# Changes to a minibinder against 6-O-methylguanine-DNA methyltransferase

Target, 6-O-methylguanine-DNA methyltransferase from Debaryomycetaceae: MKITDESKVFYHSVYALIGKIPYGKVTSYGHIAYLLNRPQNSRLVGSSLKHLKFIAESLNREANPEDIIEPESVPWWRVISSAGKISPRGNSDNESRQARFLREEGVEVSNAYRIDLEKYGWFPDEVDF

Starting binder, 77 residues: SLLEEIRRLEAALEEAQEILQAVVDLYEDLYEEGASQEKLKEVKKKMKEMYAYRRYLMEKLRAAKRRYEAAMRRKNQ

Computed backbone of the complex, before any changes:
Amino acid sequence: MKITDESKVFYHSVYALIGKIPYGKVTSYGHIAYLLNRPQNSRLVGSSLKHLKFIAESLNREANPEDIIEPESVPWWRVISSAGKISPRGNSDNESRQARFLREEGVEVSNAYRIDLEKYGWFPDEVDF
Amino acid sequence: SLLEEIRRLEAALEEAQEILQAVVDLYEDLYEEGASQEKLKEVKKKMKEMYAYRRYLMEKLRAAKRRYEAAMRRKNQ
Repeated sequence: MKITDESKVFYHSVYALIGKIPYGKVTSYGHIAYLLNRPQNSRLVGSSLKHLKFIAESLNREANPEDIIEPESVPWWRVISSAGKISPRGNSDNESRQARFLREEGVEVSNAYRIDLEKYGWFPDEVDF
Repeated sequence: SLLEEIRRLEAALEEAQEILQAVVDLYEDLYEEGASQEKLKEVKKKMKEMYAYRRYLMEKLRAAKRRYEAAMRRKNQ
């Protein structure tokens, strides 16, 4: 897959922003896209997380050592739908694995894979990189 | 009652979350389909309104829960 300079900036921004989600909190694909002033790209945010390892490998081939993305350090499990549901959109595995990661952080996840966004949501108006 | 208020706010928040997700999806679909700038602007405005409304509901629900917890603490003294 060819990654343009604009796409590289987008992917790095997504991963940097996701790294700012506090432990034990979640946000939505749509909110990330909205914060990046790309509200039309919530699905692209999801796919960037679903294909995190592949995209990170592609970005790393051309990256300076200080810009290397370690896929294991990106907390992709902290991103869910705006409906408060675990979604396959940003998950390369099954819903139960994402739920386990969140539960390990103290996030309550129902048997229907729903999360109380009032309690666990992180929705800033803006973010400094 | 405080519990009735909490239940009403929880239901409203859940509905707002579903609507927000639908509006996010609609905007993205219209953008990809090349909808007019006027239509995109209209749906984007609705999206912004839904983000603000969800925030309002979350703040109201949080406040109602705090009042309930304080009331239960007094009852347990």

The site combined helical target residues, including G30, Y34, R43, L117 and E118, with loops around P39, S82 and F123. Binder helix 1 lay mainly against target residues P39 to R43 and S82 to K85, while helix 2 ran from Y34 to the acidic and hydrophobic stretch between D116 and D125.

All structures and shifts in binding were computed, not measured. Each design was built from and compared with the current lead, initially the starting binder.

## L to Y at position 61

Changing L to Y at position 61 gave a large predicted loss. On helix 2, L61 had rested against target E118, and with tyrosine the binder could not be placed reliably. The ring may have been too bulky.

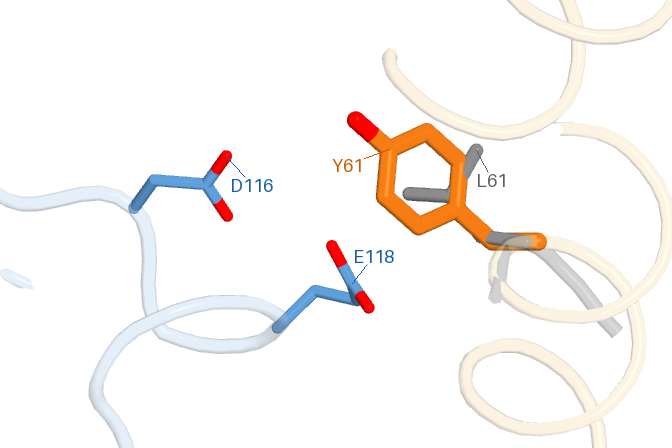
L (gray) to Y (orange) at position 61, overlaid on the earlier pose, with target D116 and E118 (blue). These views use one predicted model apiece and draw its polar contacts as dashes; the text follows the consensus of the predictions, so the two can differ.

## V to N at position 24

With V to N at position 24, the design was expected to be a much weaker binder. V24, on helix 1, had only grazed target G30 and S42, contacts too light to explain why the variant lacked a dependable pose.

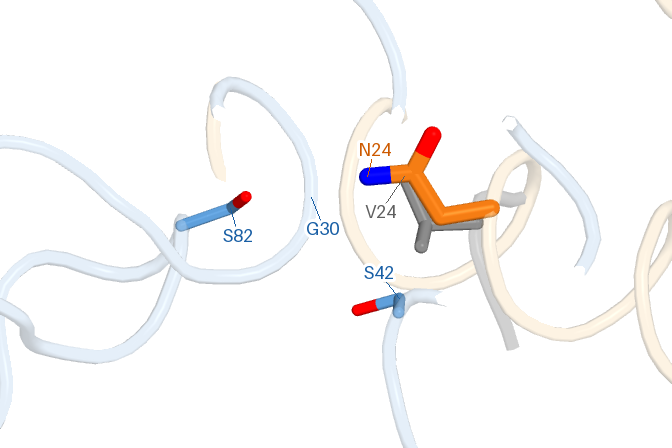
V to N at position 24, with target G30, S42 and S82.

## E to N at position 28 and R to G at position 55

Pairing E to N at position 28 with R to G at position 55 brought a predicted loss. Binder N28 still hydrogen-bonded to target S42 and reached the P39 backbone, but lost N41 and R43. G55 gave up a hydrogen bond to the target F123 backbone and a salt bridge to D125. Either change could have been responsible.

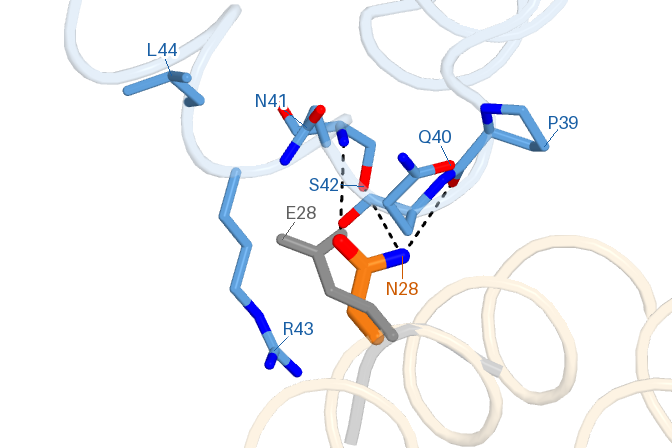
E to N at position 28, with target P39 through L44.

## Q to K at position 17 and D to E at position 29

A large predicted loss followed Q to K at position 17 with D to E at position 29. On helix 1, Q17 had hydrogen-bonded to the target A83 backbone, and D29 had paired with target R43. The longer replacements may have fitted poorly, but no credible complex emerged to show how.

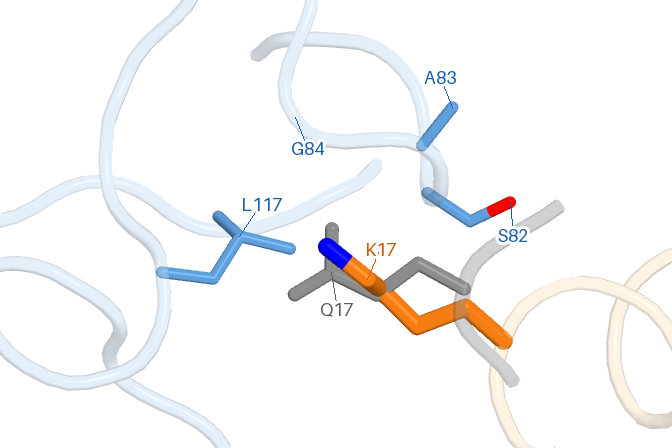
Q to K at position 17, with target S82, A83, G84 and L117.

## M to R at position 47

M to R at position 47 was expected to make a far weaker binder. M47, on helix 2, had lain against target P39, and the variant's placement was uncertain. A charged group probably suited the nonpolar proline ring less well.

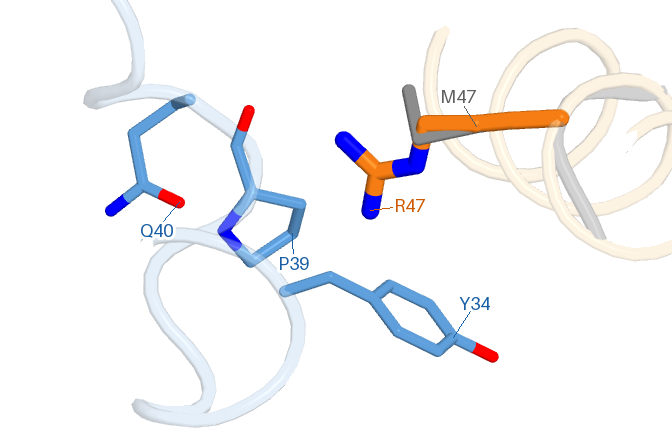
M to R at position 47, overlaid on the earlier pose, with target Y34, P39 and Q40.

## E to K at position 28 and R to E at position 54

Together, E to K at position 28 and R to E at position 54 produced a large predicted loss. Binder E28 had hydrogen-bonded to target S42 and R43, while R54 had leaned on target F123. Lysine near target R43 or glutamate near the acidic stretch might have been repelled, though there was no reliable pose to check.

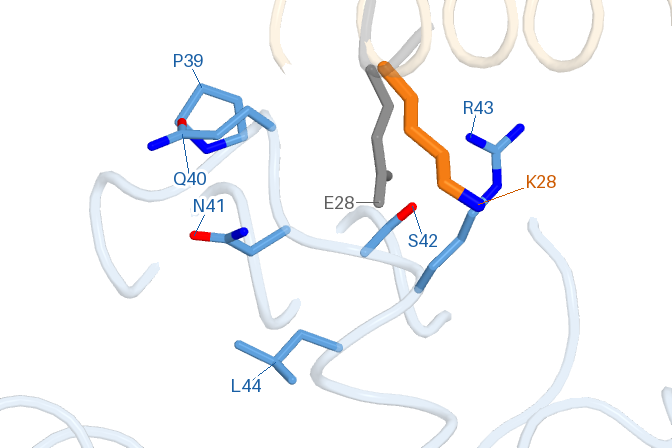
E to K at position 28, overlaid on the earlier pose, with target P39 through L44.

## Q to L at position 21

The design carrying Q to L at position 21 was expected to be a much weaker binder. Q21, on helix 1, had hydrogen-bonded to the target S82 backbone. A leucine side chain cannot make that bond, which may explain why no convincing complex was found.

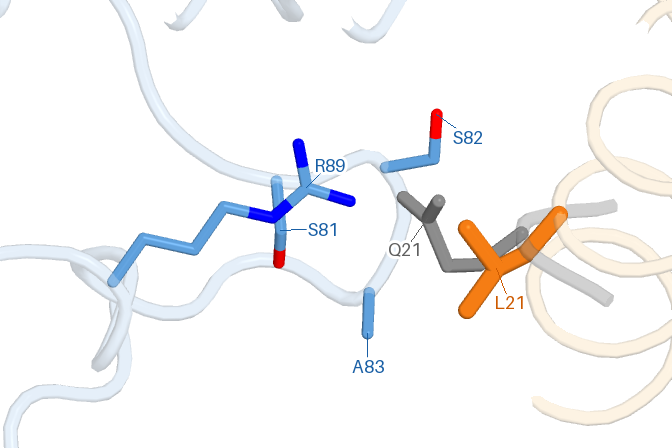
Q to L at position 21, with target S81, S82, A83 and R89.

## E to D at position 18 and Y to V at position 51

Combining E to D at position 18 with Y to V at position 51 caused a large predicted loss. Binder E18 had formed salt bridges with target K85 and R114, and Y51 had met target Y34 and hydrogen-bonded to the G30 backbone. Either shorter side chain might have fallen out of reach, but the pose was too uncertain to tell.

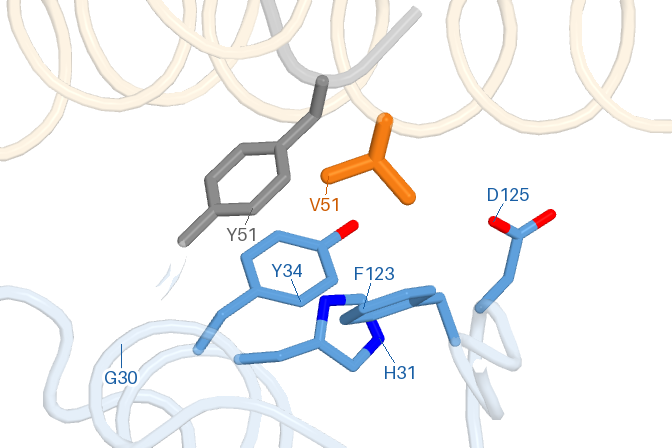
Y to V at position 51, with target G30, H31, Y34, F123 and D125.

## K to Q at position 48

K to Q at position 48 resulted in a predicted loss. Both side chains sat against target Y34, but farther along helix 2, R55 lost its hydrogen bond to the target F123 backbone. The cost may therefore have been indirect.

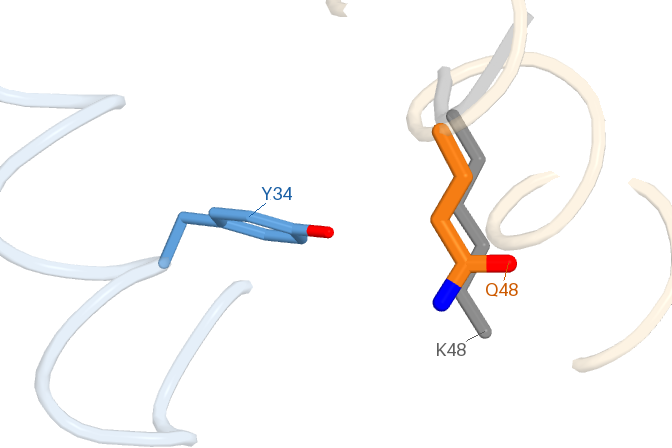
K to Q at position 48, with target Y34.

## E to A at position 28 and E to R at position 59

Predicted binding was about unchanged by E to A at position 28 with E to R at position 59, and neither was kept. Binder A28 only brushed target Q40, S42 and R43, R55 lost its backbone hydrogen bond, and position 59 had no steady partner before or after. The hydrogen bonds of E28 thus seemed dispensable, unless R59 compensated.

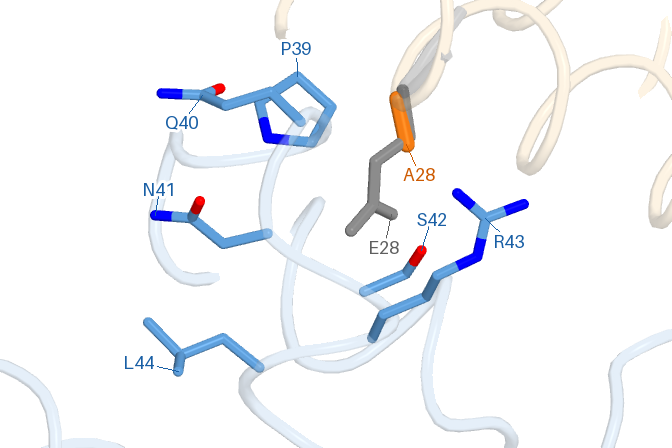
E to A at position 28, with target P39 through L44.

## R to L at position 55

A much weaker binder was expected from R to L at position 55. Leucine could not reproduce the arginine's bonds to target F123 and D125, and no trustworthy pose resulted. The earlier design with glycine here had suffered less, so a greasy side chain near D125 may have added a penalty.

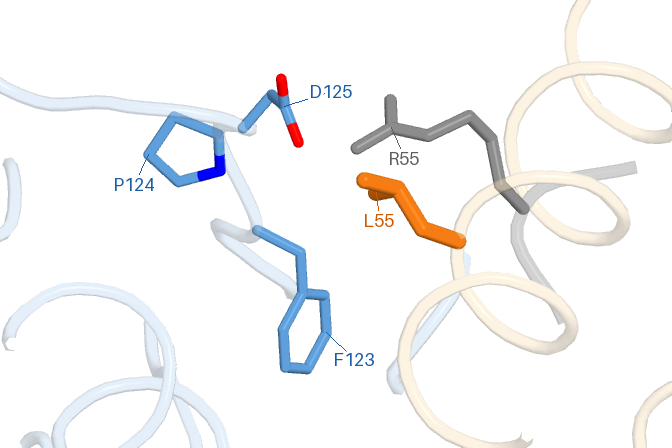
R to L at position 55, with target F123, P124 and D125.

## Q to H at position 17 and E to H at position 28

Q to H at position 17 plus E to H at position 28 led to a large predicted loss. The original side chains had hydrogen-bonded to the target backbone, Q17 at A83 and E28 at S42 and R43. Rigid rings may have fitted these spots badly, but the binding arrangement was unresolved and neither change was tested alone.

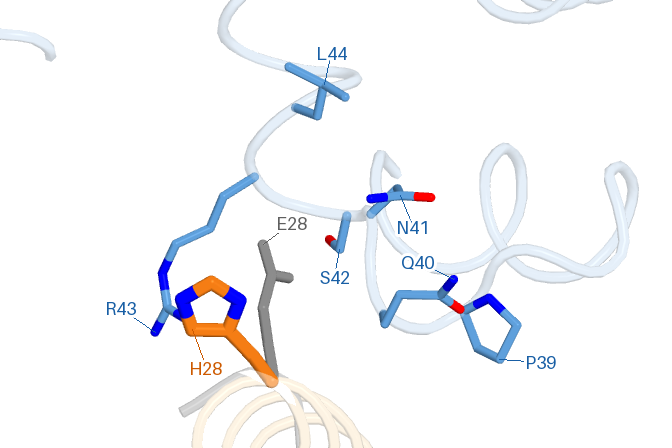
E to H at position 28, with target P39 through L44.

## Y to G at position 51

After Y to G at position 51, the design was expected to be a far weaker binder. It had no well-defined pose, plausibly because glycine removed the side chain that met target G30 and Y34 and also tends to loosen helices. The starting binder remained the current lead.

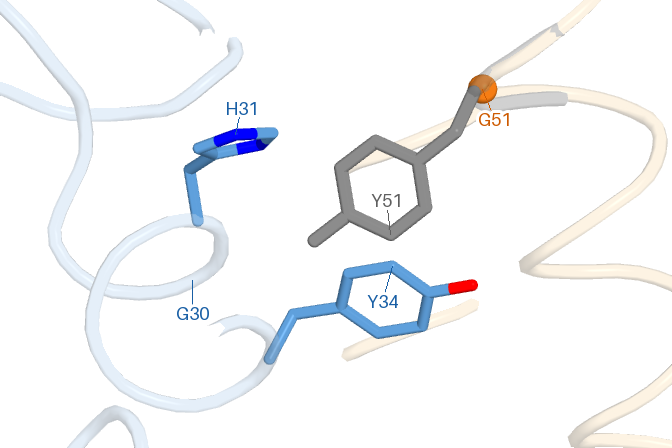
Y to G at position 51, overlaid on the earlier pose, with target G30, H31 and Y34.

## M to F at position 58

Changing M to F at position 58 gave a predicted gain, and this design became the current lead. From helix 2, both side chains touched target L117, E118 and F123. The aromatic ring probably filled this largely hydrophobic patch more fully.

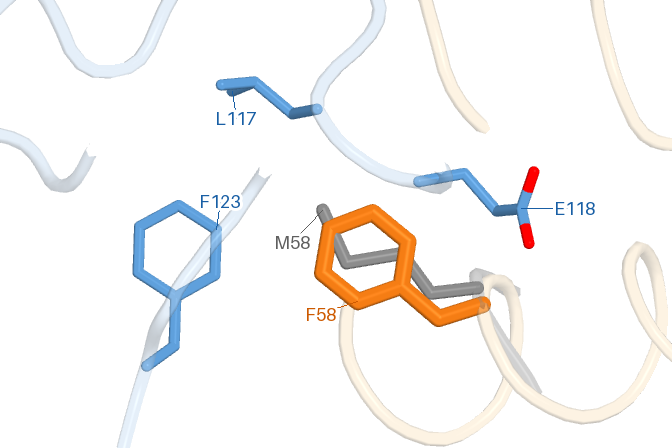
M to F at position 58, with target L117, E118 and F123.

## L to I at position 20

L to I at position 20 was expected to make a stronger binder and joined F58 in the current lead. Like leucine, I20 rested on target S82. Binder V24 now settled against target G30, while E28 lost its packing against target S42 and Y51 its hydrogen bond to G30. The branch nearer the backbone may have subtly reseated helix 1.

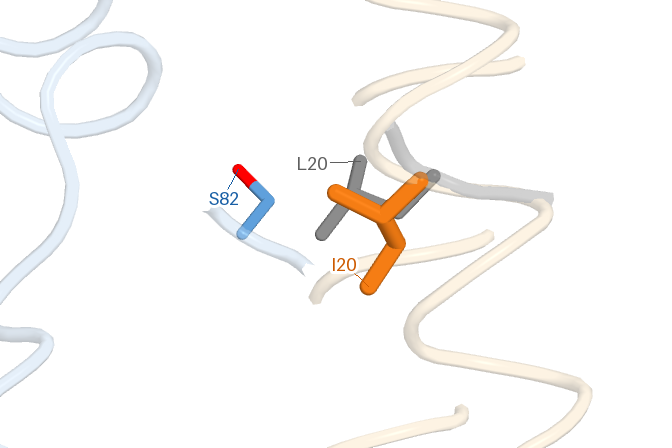
L to I at position 20, with target S82.

## Q to N at position 17

Q to N at position 17 left predicted binding about level and was not adopted. Binder N17 still touched target A83 but lost the backbone hydrogen bond and the L117 contact, and I20 drew away from target S82. These contacts apparently contributed little here.

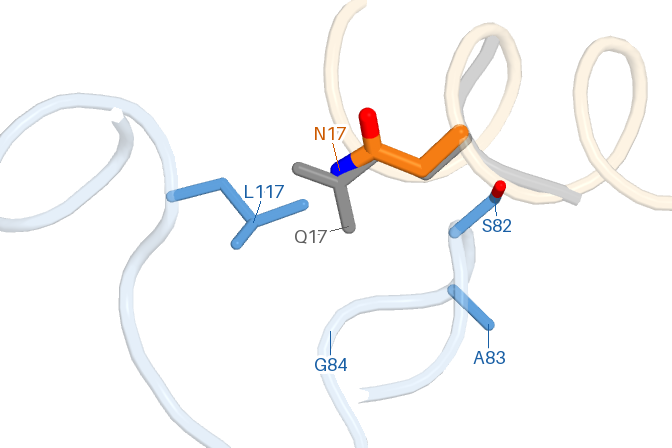
Q to N at position 17, with target S82, A83, G84 and L117.

## F to Y at position 58

F to Y at position 58 brought a large predicted loss. Tyrosine kept the same neighbors and added a hydrogen bond to the target L117 backbone. Binder D25 gained a salt bridge with target R89, while Q17 lost its bond to target A83. These contacts did not explain the drop, although burying a hydroxyl in a hydrophobic patch may have been costly.

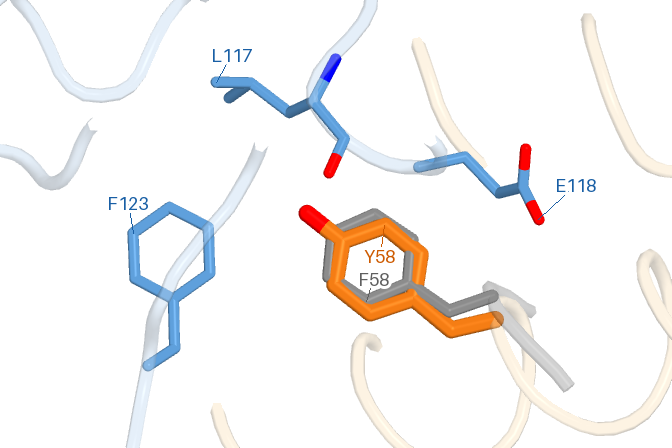
F to Y at position 58, with target L117, E118 and F123.

## V to E at position 24 and K to F at position 44

With V to E at position 24 and K to F at position 44, the design was expected to be a stronger binder and became the current lead. Binder E24 stayed against target G30 and added a hydrogen bond to S82, which I20 no longer packed against. On helix 2, F44 gave up the lysine's hydrogen bond to target N37, kept P39 and gained Y34. The new polar bond, the aromatic packing or both could have helped.

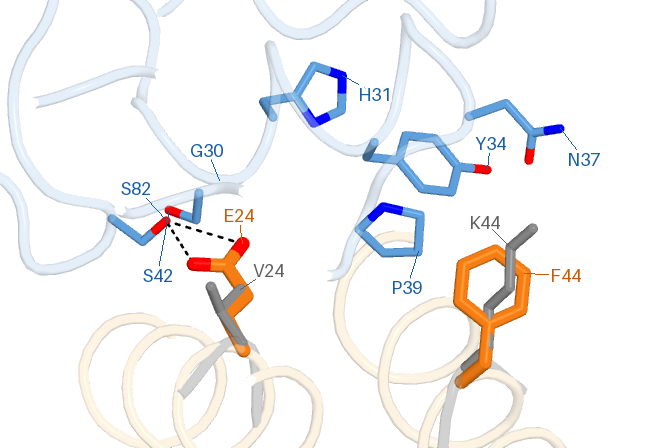
V to E at position 24 and K to F at position 44, with target residues including G30, Y34, N37, P39 and S82.

## L to N at position 13

L to N at position 13 made no appreciable predicted difference and was not kept. L13, on helix 1, had only skimmed target E118, and N13 had no stable contact, consistent with a peripheral position.

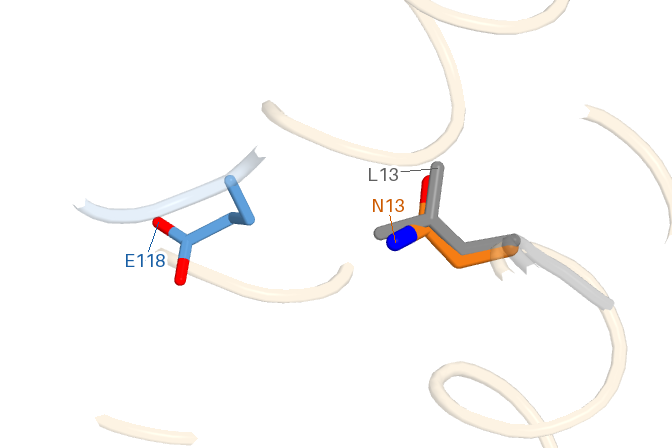
L to N at position 13, with target E118.

## The design with I20, E24, F44 and F58

The best design overall carried L to I at position 20, V to E at position 24, K to F at position 44 and M to F at position 58. Its interface was confidently modelled, and it was expected to be a much stronger binder than the start.

Final binder: SLLEEIRRLEAALEEAQEIIQAVEDLYEDLYEEGASQEKLKEVFKKMKEMYAYRRYLFEKLRAAKRRYEAAMRRKNQ

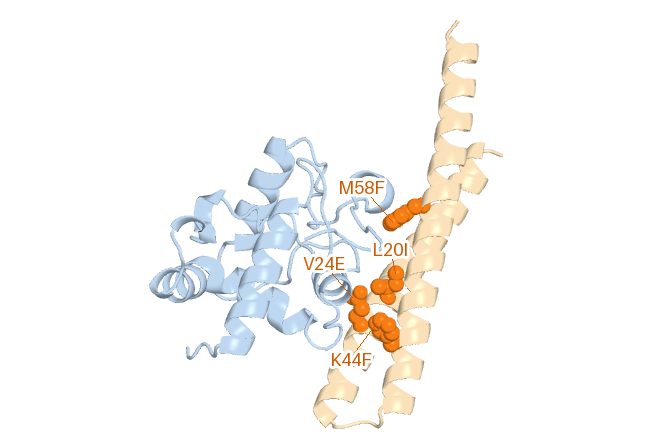
The final complex, with the target pale blue, the binder pale orange and the changed side chains as orange spheres.

## What this target wants from a binder

On binder helix 1, the predictions favored Q21 for the target S82 backbone, with isoleucine beside it at position 20. Acidic D25 and D29 paired with target R43, though neither was tested alone. Binder E24, reaching target S82, and F44, against target Y34 and P39, were favored as a pair.

On helix 2, the predictions favored nonpolar packing, with F58 against target L117 and F123, M47 against P39 and L61 against E118. They also favored binder K48 and Y51 beside target Y34, and positively charged R55 for target D125 and the F123 backbone.

The changes to avoid, by prediction, were tyrosine at binder position 58 or 61, leucine at 21 or 55, asparagine at 24, arginine at 47, glutamine at 48 and loss of the ring at 51. Positions 13 and 17 tolerated asparagine, and position 28 tolerated alanine alongside R59.